Researcher: The site on this Fido domain-containing protein from Lactobacillaceae mixes helical leucines with charged side chains, beside a short strand and loop. How does a 75-residue minibinder cover the greasy parts while satisfying the polar ones?

Target: MIYLTREEYISINQLVLRKANSSVIGVQYPQGLDIVVEQPGQVLFGRVLYPNIWIKAAFIIQKITKKHIFQDGNKRTALLAGLTFLKVDGYRLSFTSDEGESLILSVPDSPDNEEIMLTLAEWLKKHCVNFKD

Starting binder: MDEFLKDKTLEERYEVYYKVAKEQAEKDPKLAAKAFDKAIKEAEKMKSPKLKIKAILSYMAFEDKDVKEIYKNPN

The two are predicted to dock like this:
Amino acid sequence: MIYLTREEYISINQLVLRKANSSVIGVQYPQGLDIVVEQPGQVLFGRVLYPNIWIKAAFIIQKITKKHIFQDGNKRTALLAGLTFLKVDGYRLSFTSDEGESLILSVPDSPDNEEIMLTLAEWLKKHCVNFKD
Amino acid sequence: MDEFLKDKTLEERYEVYYKVAKEQAEKDPKLAAKAFDKAIKEAEKMKSPKLKIKAILSYMAFEDKDVKEIYKNPN
């Protein structure tokens, strides 16, 4: 499984903000970014913390959004980071602009908890066009 | 084209593949997809997170207009 690096997360935010013509670029919560970098692949007490790619991607999206990792662009950075992670691991999603926008808006308004993360993971899996079970 | 690129630097090869991918996106989507993939591989060899991400985001935006809108400008 291929994970994104700290520098790759920062690059996503920078490129998003360049397109958005934002003047506020940077990491607001460095320790939170370290968590996003490290935890998707973490094993604790012999247990995989986030056991499949969909849950790992959902964690990335949820935590960037809910923990305010960047000074600006957290919502778009979160979604694009999750999609980039899936892409480098060979998965492509398809969804409408309305669905993508609804996802981006619903995560900030949702509790920062596992139930929402698992719901998001299921949504990602259902919208994957090159994954067949 | 790849034989013309064998004597180029990693950065020069990246720029050619990225330019080809962008130019061919509407004309020859299969060629554009291959060119994006090669640009990503060159950026990995260069150990350049920024160039790698630039190519990946552009590739995803090429594949899906809805991803393009998210990447572009949400304002």

Modeller: Every structure and outcome here is computed, with no experimental check. Residues belong to the binder unless I assign them to the target.

Researcher: Does Glu63Gln with Asp64Trp enhance predicted affinity?

Modeller: No, it is greatly diminished. Glu63, on helix 3, forms salt bridges with target Lys87 and Arg92, while loop residue Asp64 grazes the target. The mutant has no reliable placement; lost charge or added bulk could be responsible.

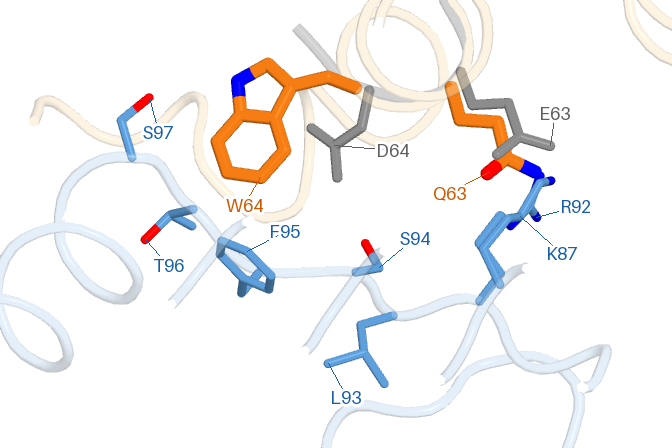
Glu63Gln and Asp64Trp overlaid on the earlier pose near target Lys87, Arg92 and Leu93, with old side chains gray, new ones orange and target residues blue. Here and below, any dashes link polar atoms that lie close in one sampled model; only those that persist from model to model count as bonds in the text.

Researcher: With Pro49Arg and Tyr71Trp, does the binder hold on differently?

Modeller: Yes, its predicted hold is far weaker. Pro49 rests against target Glu7 and Glu8, and Tyr71, on helix 4, against target Leu15 and Lys19. Either larger replacement may fit poorly, but no dependable pose shows which.

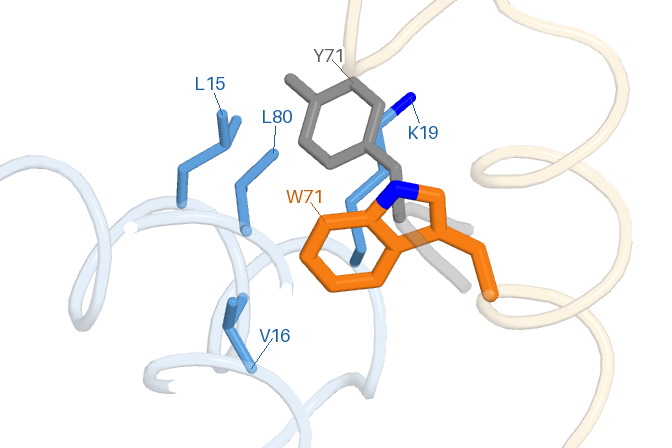
Tyr71Trp near target Leu15, Lys19 and Leu80.

Researcher: Is binding preserved with Pro49Leu and Met60Glu?

Modeller: No, predicted binding drops sharply, and the docking becomes uncertain. Met60 normally lies against target Leu83, Thr84 and Lys87. Burying a carboxylate there is probably costly, though losing Pro49 may also matter.

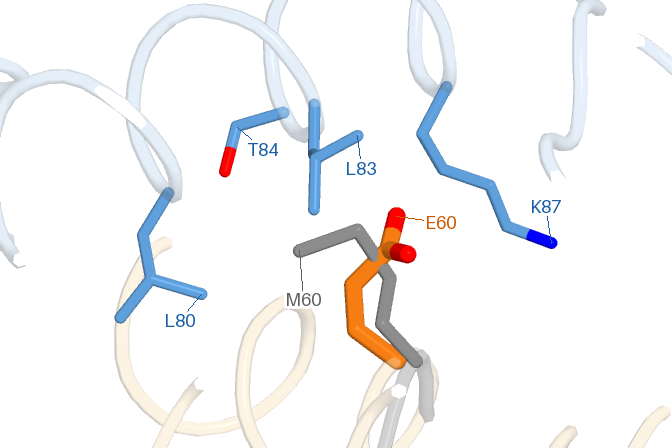
Met60Glu overlaid on the earlier pose near target Leu83, Thr84 and Lys87.

Researcher: Verdict on Glu63Ala?

Modeller: Strongly detrimental in the prediction. Alanine cannot bridge to target Lys87 and Arg92. The binder shifts, with Pro49 leaving target Glu7 and Glu8, which suggests that Glu63 keeps helix 3 in register.

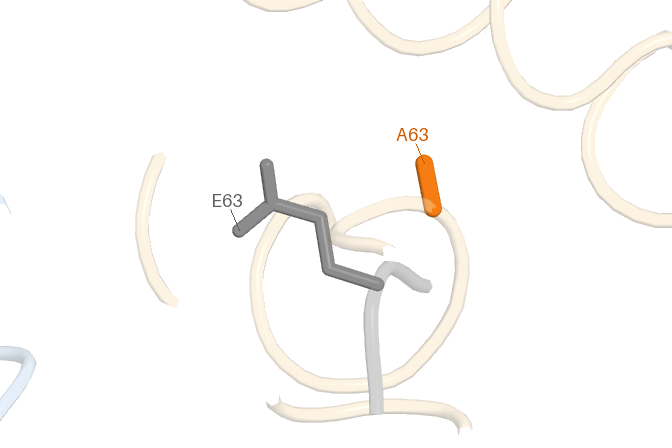
Glu63Ala, with the old binder overlaid on the new pose.

Researcher: Before I order Ile56Lys, does it hurt binding?

Modeller: Yes, predicted binding suffers badly, with no convincing pose. Ile56 sits against target Thr84, where a charged amine would probably be poorly solvated.

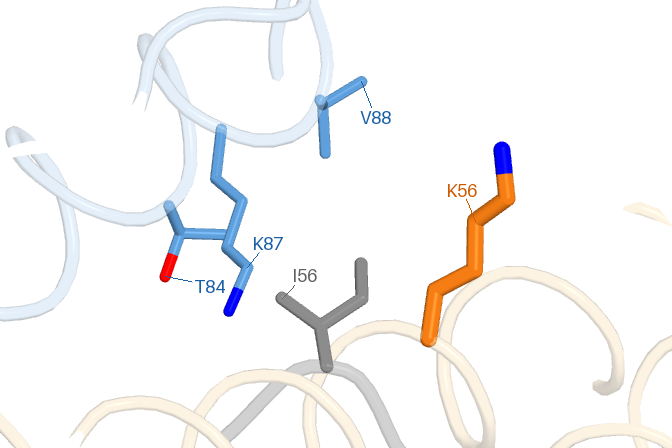
Ile56Lys near target Thr84, Lys87 and Val88.

Researcher: Does Gln24Tyr with Ile53Ser enhance affinity?

Modeller: No, computed affinity is much diminished, and placement is unresolved. Gln24, on helix 1, has no lasting target contact, whereas Ile53 nestles among target Glu8, Ser11, Ile12 and Leu15. Small, polar serine likely leaves that patch uncovered, although its effect is not isolated.

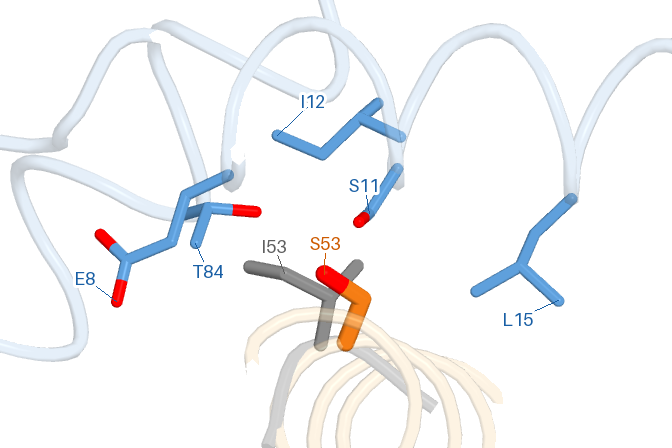
Ile53Ser overlaid on the earlier pose near target Glu8, Ser11, Ile12 and Leu15.

Researcher: Does swapping in Met60Leu change the hold?

Modeller: Yes, the modelled hold weakens. Leucine still meets target Leu83 and Lys87 but loses target Thr84. Methionine's longer, flexible chain seems to fit better than a branched one.

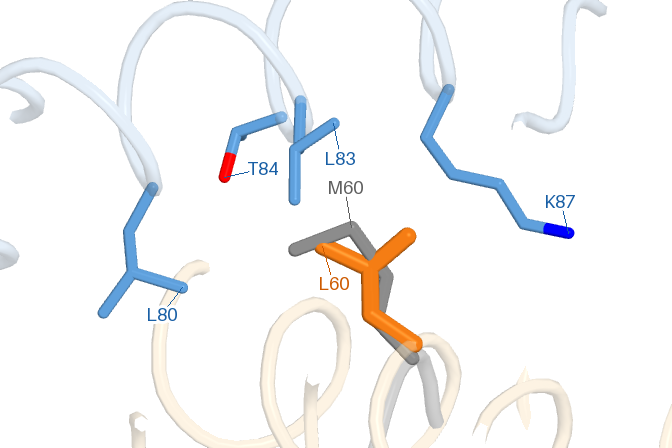
Met60Leu near target Leu83, Thr84 and Lys87.

Researcher: Is binding preserved with Asp64Asn?

Modeller: Preserved and greatly improved in the prediction, so this mutant becomes the current lead. Where aspartate only brushes the surface, asparagine settles against target Leu93 and hydrogen-bonds to the backbone of target Ser94. Its amide can donate a hydrogen bond, unlike a carboxylate, which may outweigh Asp66 losing its bonds to target Ser97.

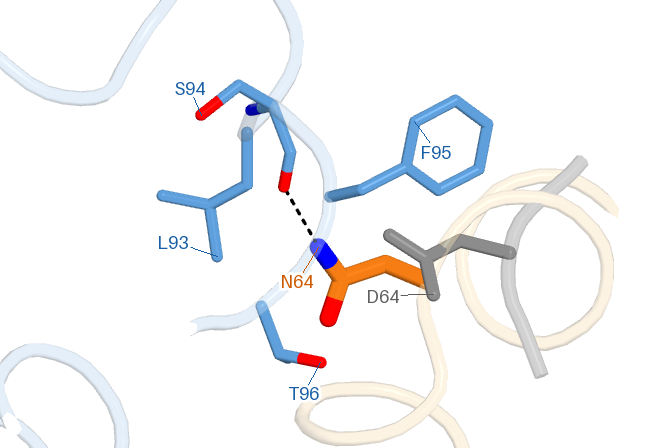
Asp64Asn near target Leu93, Ser94 and Phe95.

Researcher: Verdict on Asp37Arg with Lys50Tyr?

Modeller: Predicted to be beneficial, and both carry forward. Arg37 gives helix 2 a new salt bridge to target Asp133. Lys50 puts positive charge near target Arg18, whereas tyrosine hydrogen-bonds to that arginine, keeps touching target Leu15 and bonds through its backbone to target Ser11. Either mutation could supply the gain.

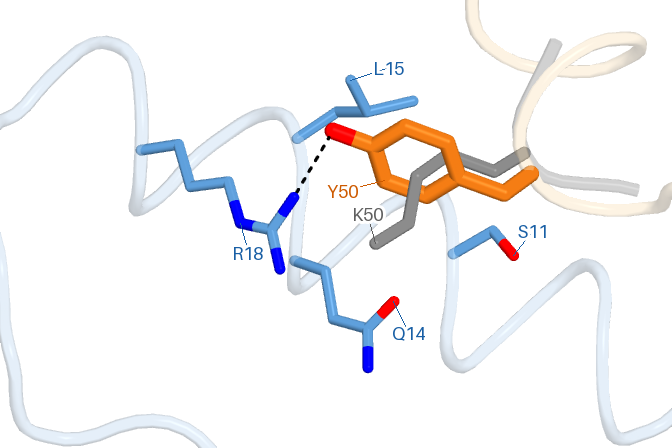
Lys50Tyr near target Ser11, Leu15 and Arg18.

Researcher: Before I order Arg37Lys with Pro74Trp, does it hurt?

Modeller: No, it is predicted to be essentially neutral, so the current lead stays. Lys37 trades the salt bridge for a hydrogen bond to target Asp133's backbone. Trp74, in the terminal loop, loses proline's contact with target Arg76, apparently at little cost.

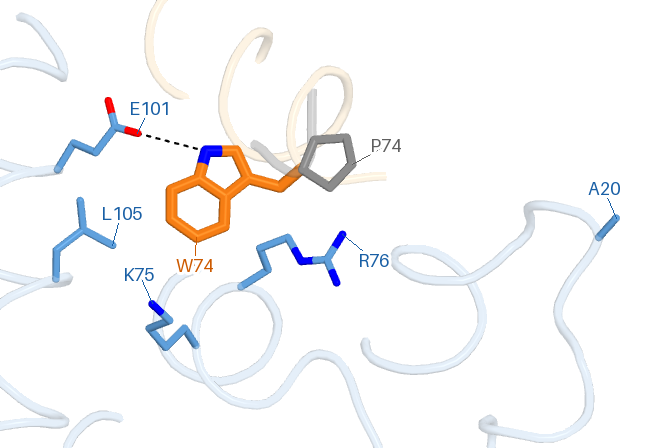
Pro74Trp near target Ala20 and Arg76.

Researcher: Does Lys52Asn with Met60Asn enhance affinity over the current lead?

Modeller: No, expected affinity falls steeply, and no trustworthy pose emerges. The mutations remove Lys52's salt bridge to target Glu8 and Met60's nonpolar packing. Short, neutral asparagine probably replaces neither.

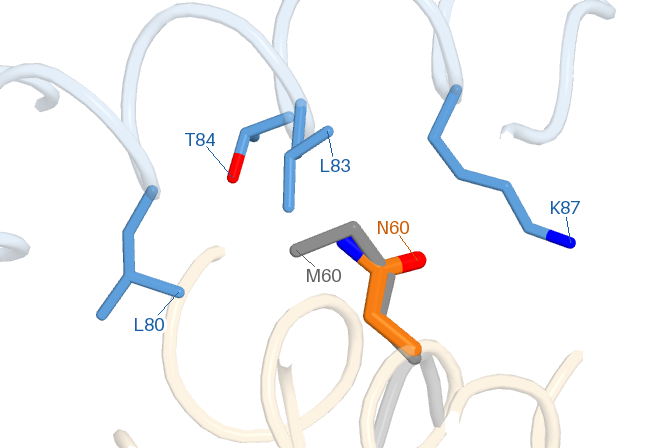
Met60Asn near target Leu83, Thr84 and Lys87.

Researcher: With Tyr59Leu and Pro74Ala, is the hold any different?

Modeller: Not really; the predicted hold is about the same. Leucine takes over tyrosine's contact with target Lys87, so the ring seems dispensable. Ala74 leaves target Arg76, but its backbone hydrogen-bonds to target Lys19.

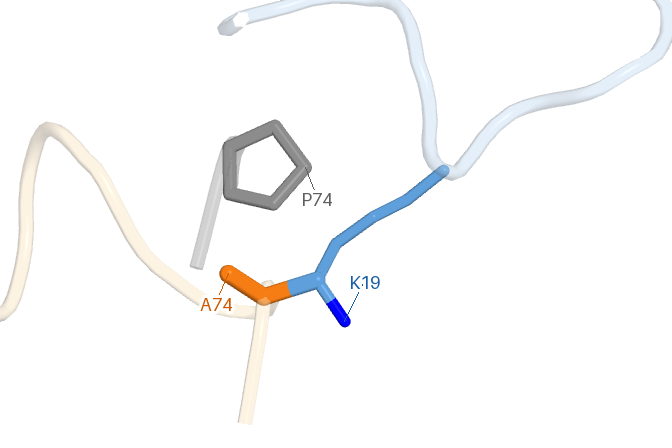
Pro74Ala near target Lys19, with the old binder overlaid on the new pose.

Researcher: Is binding preserved with Lys54Glu and Met60Leu?

Modeller: No, predicted binding is reduced. Glu54 stays against target Leu15 and adds a salt bridge to target Arg18, but Leu60 again misses target Thr84, and Tyr71 leaves target Leu15. Met60Leu is the likelier cause, given its effect alone.

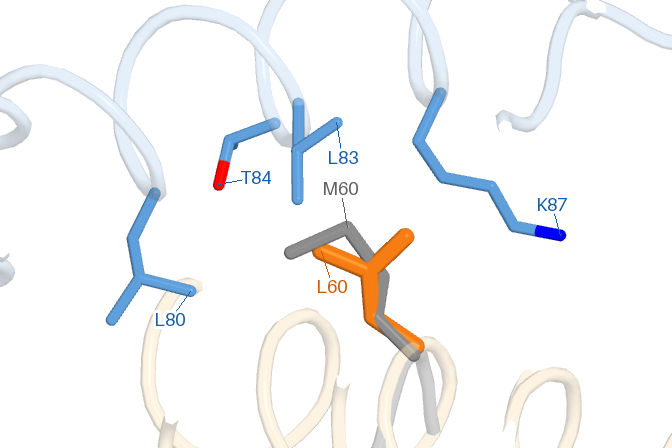
Met60Leu near target Leu80, Leu83, Thr84 and Lys87.

Researcher: Verdict on Asp66Glu?

Modeller: Neutral, as computed. In the current lead, Asp66 on helix 4 hydrogen-bonds to target Thr96 and Ser97. Glutamate gives up those bonds and lies against target Phe95 and Ser97, near the like-charged target Glu101. The bonds may be worth little because water competes for them.

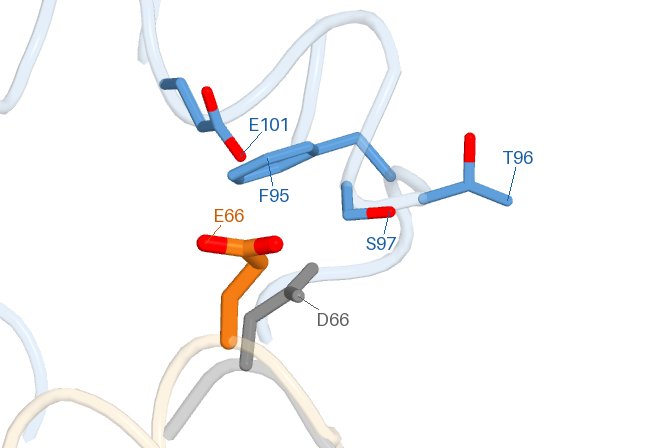
Asp66Glu near target Phe95, Ser97 and Glu101.

Researcher: Before Tyr59Lys with Asp66Lys goes on the order sheet, does binding suffer?

Modeller: No, predicted binding hardly moves. Lys66 exchanges the hydrogen bonds for a salt bridge to target Glu101. Lys59 bridges to target Asp133 but replaces packing against target Lys87 with a nearby like charge. Gains and losses may cancel.

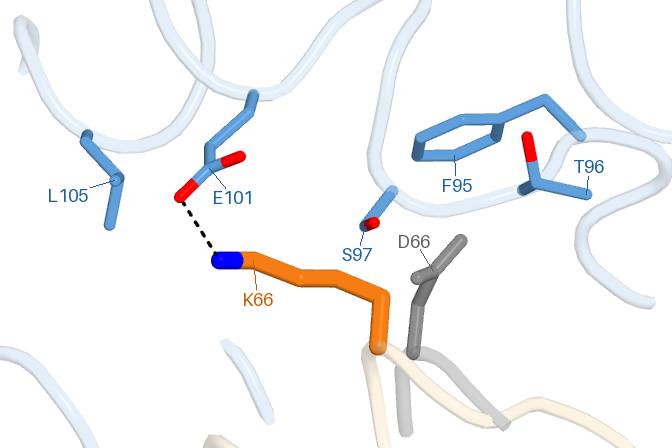
Asp66Lys near target Thr96, Ser97 and Glu101.

Researcher: Does Arg37Gln with Ile53Met enhance affinity?

Modeller: No, modelled affinity is comparable. Gln37 loses the bridge to target Asp133. Met53 keeps most of isoleucine's neighbors, exchanging target Leu15 for Thr84, so another sizeable nonpolar side chain seems acceptable there.

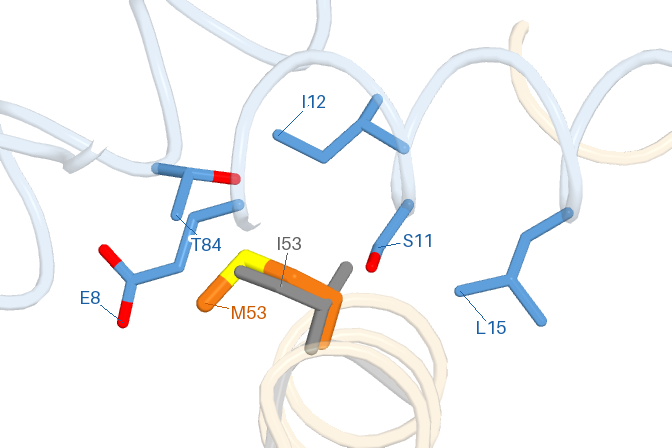
Ile53Met near target Ile12, Leu15 and Thr84.

Researcher: If we swap in Lys54Glu and Asp66Ala, does the hold change?

Modeller: Not appreciably, by prediction. Glu54 again pairs with target Arg18, while Ala66 touches target Phe95 and Thr96 without aspartate's hydrogen bonds. The effects are either small or offsetting.

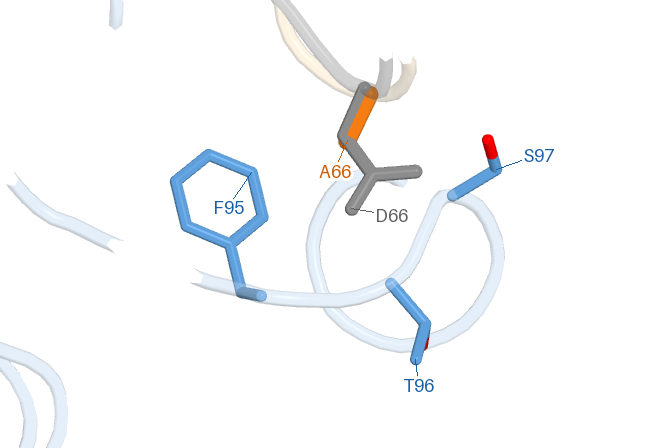
Asp66Ala near target Phe95, Thr96 and Ser97.

Researcher: Is binding preserved with Asp66Gln and Glu69Ile?

Modeller: Yes, predicted binding is essentially preserved. Gln66 drops the hydrogen bonds but still meets target Thr96, and neither residue at position 69 steadily engages the target. The current lead is unchanged.

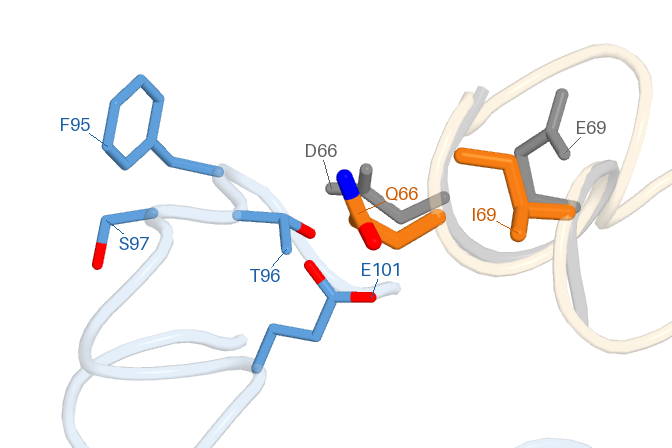
Asp66Gln and Glu69Ile, shown with target Thr96, Ser97 and Glu101.

Researcher: Verdict on Val16Tyr with Lys72Glu?

Modeller: Beneficial in the prediction, and both are kept. Position 16, on helix 1, makes no steady target contact, and position 72 only skims target Lys19, before and after. Glutamate may suit that positive neighbor, and Asp66 gains a hydrogen bond to target Thr96, but the contacts do not clearly explain the improvement.

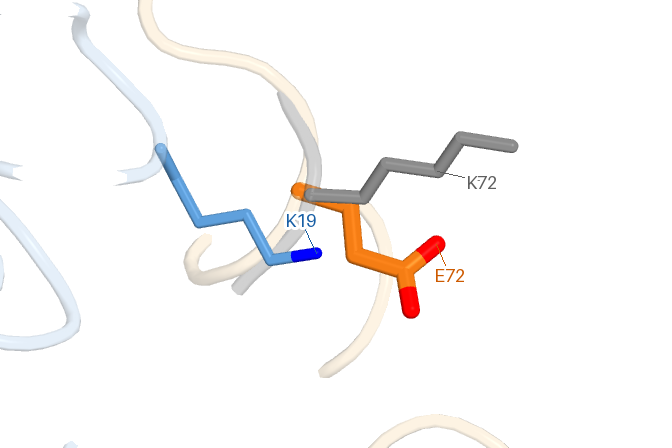
Lys72Glu near target Lys19.

Researcher: Which design comes out best overall?

Modeller: The one carrying Val16Tyr, Asp37Arg, Lys50Tyr, Asp64Asn and Lys72Glu. It is predicted to bind far better than the start, with a confidently modelled interface.

Final binder: MDEFLKDKTLEERYEYYYKVAKEQAEKDPKLAAKAFRKAIKEAEKMKSPYLKIKAILSYMAFENKDVKEIYENPN

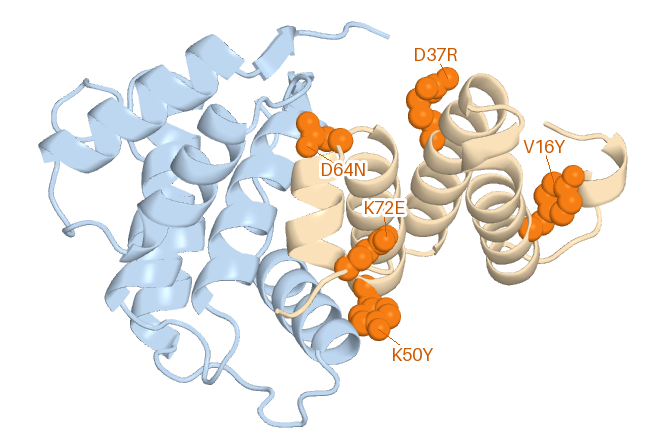
The final complex, with the target pale blue, the binder pale orange and side chains that differ from the start as orange spheres.

Researcher: So what does this target want from a binder?

Modeller: The predictions favor a nonpolar face on helix 3: isoleucine or perhaps methionine at 53, Ile56, and methionine over leucine at 60. Leu57, Ile70 and Tyr71 extend that cover across target Leu15 and Leu80, though none is varied alone.

Around this core, they favor an acid at 63 facing target Lys87 and a neutral amide at 64 bonding to the backbone of target Leu93 and Ser94. Tyr50 beside target Arg18, Pro49 and Lys52 beside target Glu8 also look suitable, but the evidence comes only from paired mutations. Positions 59, 66 and 74 appear tolerant.

They argue against charged or small polar residues in the core and against removing Glu63's charge. Nor does an extra salt bridge at the rim appear to make up for poorer packing.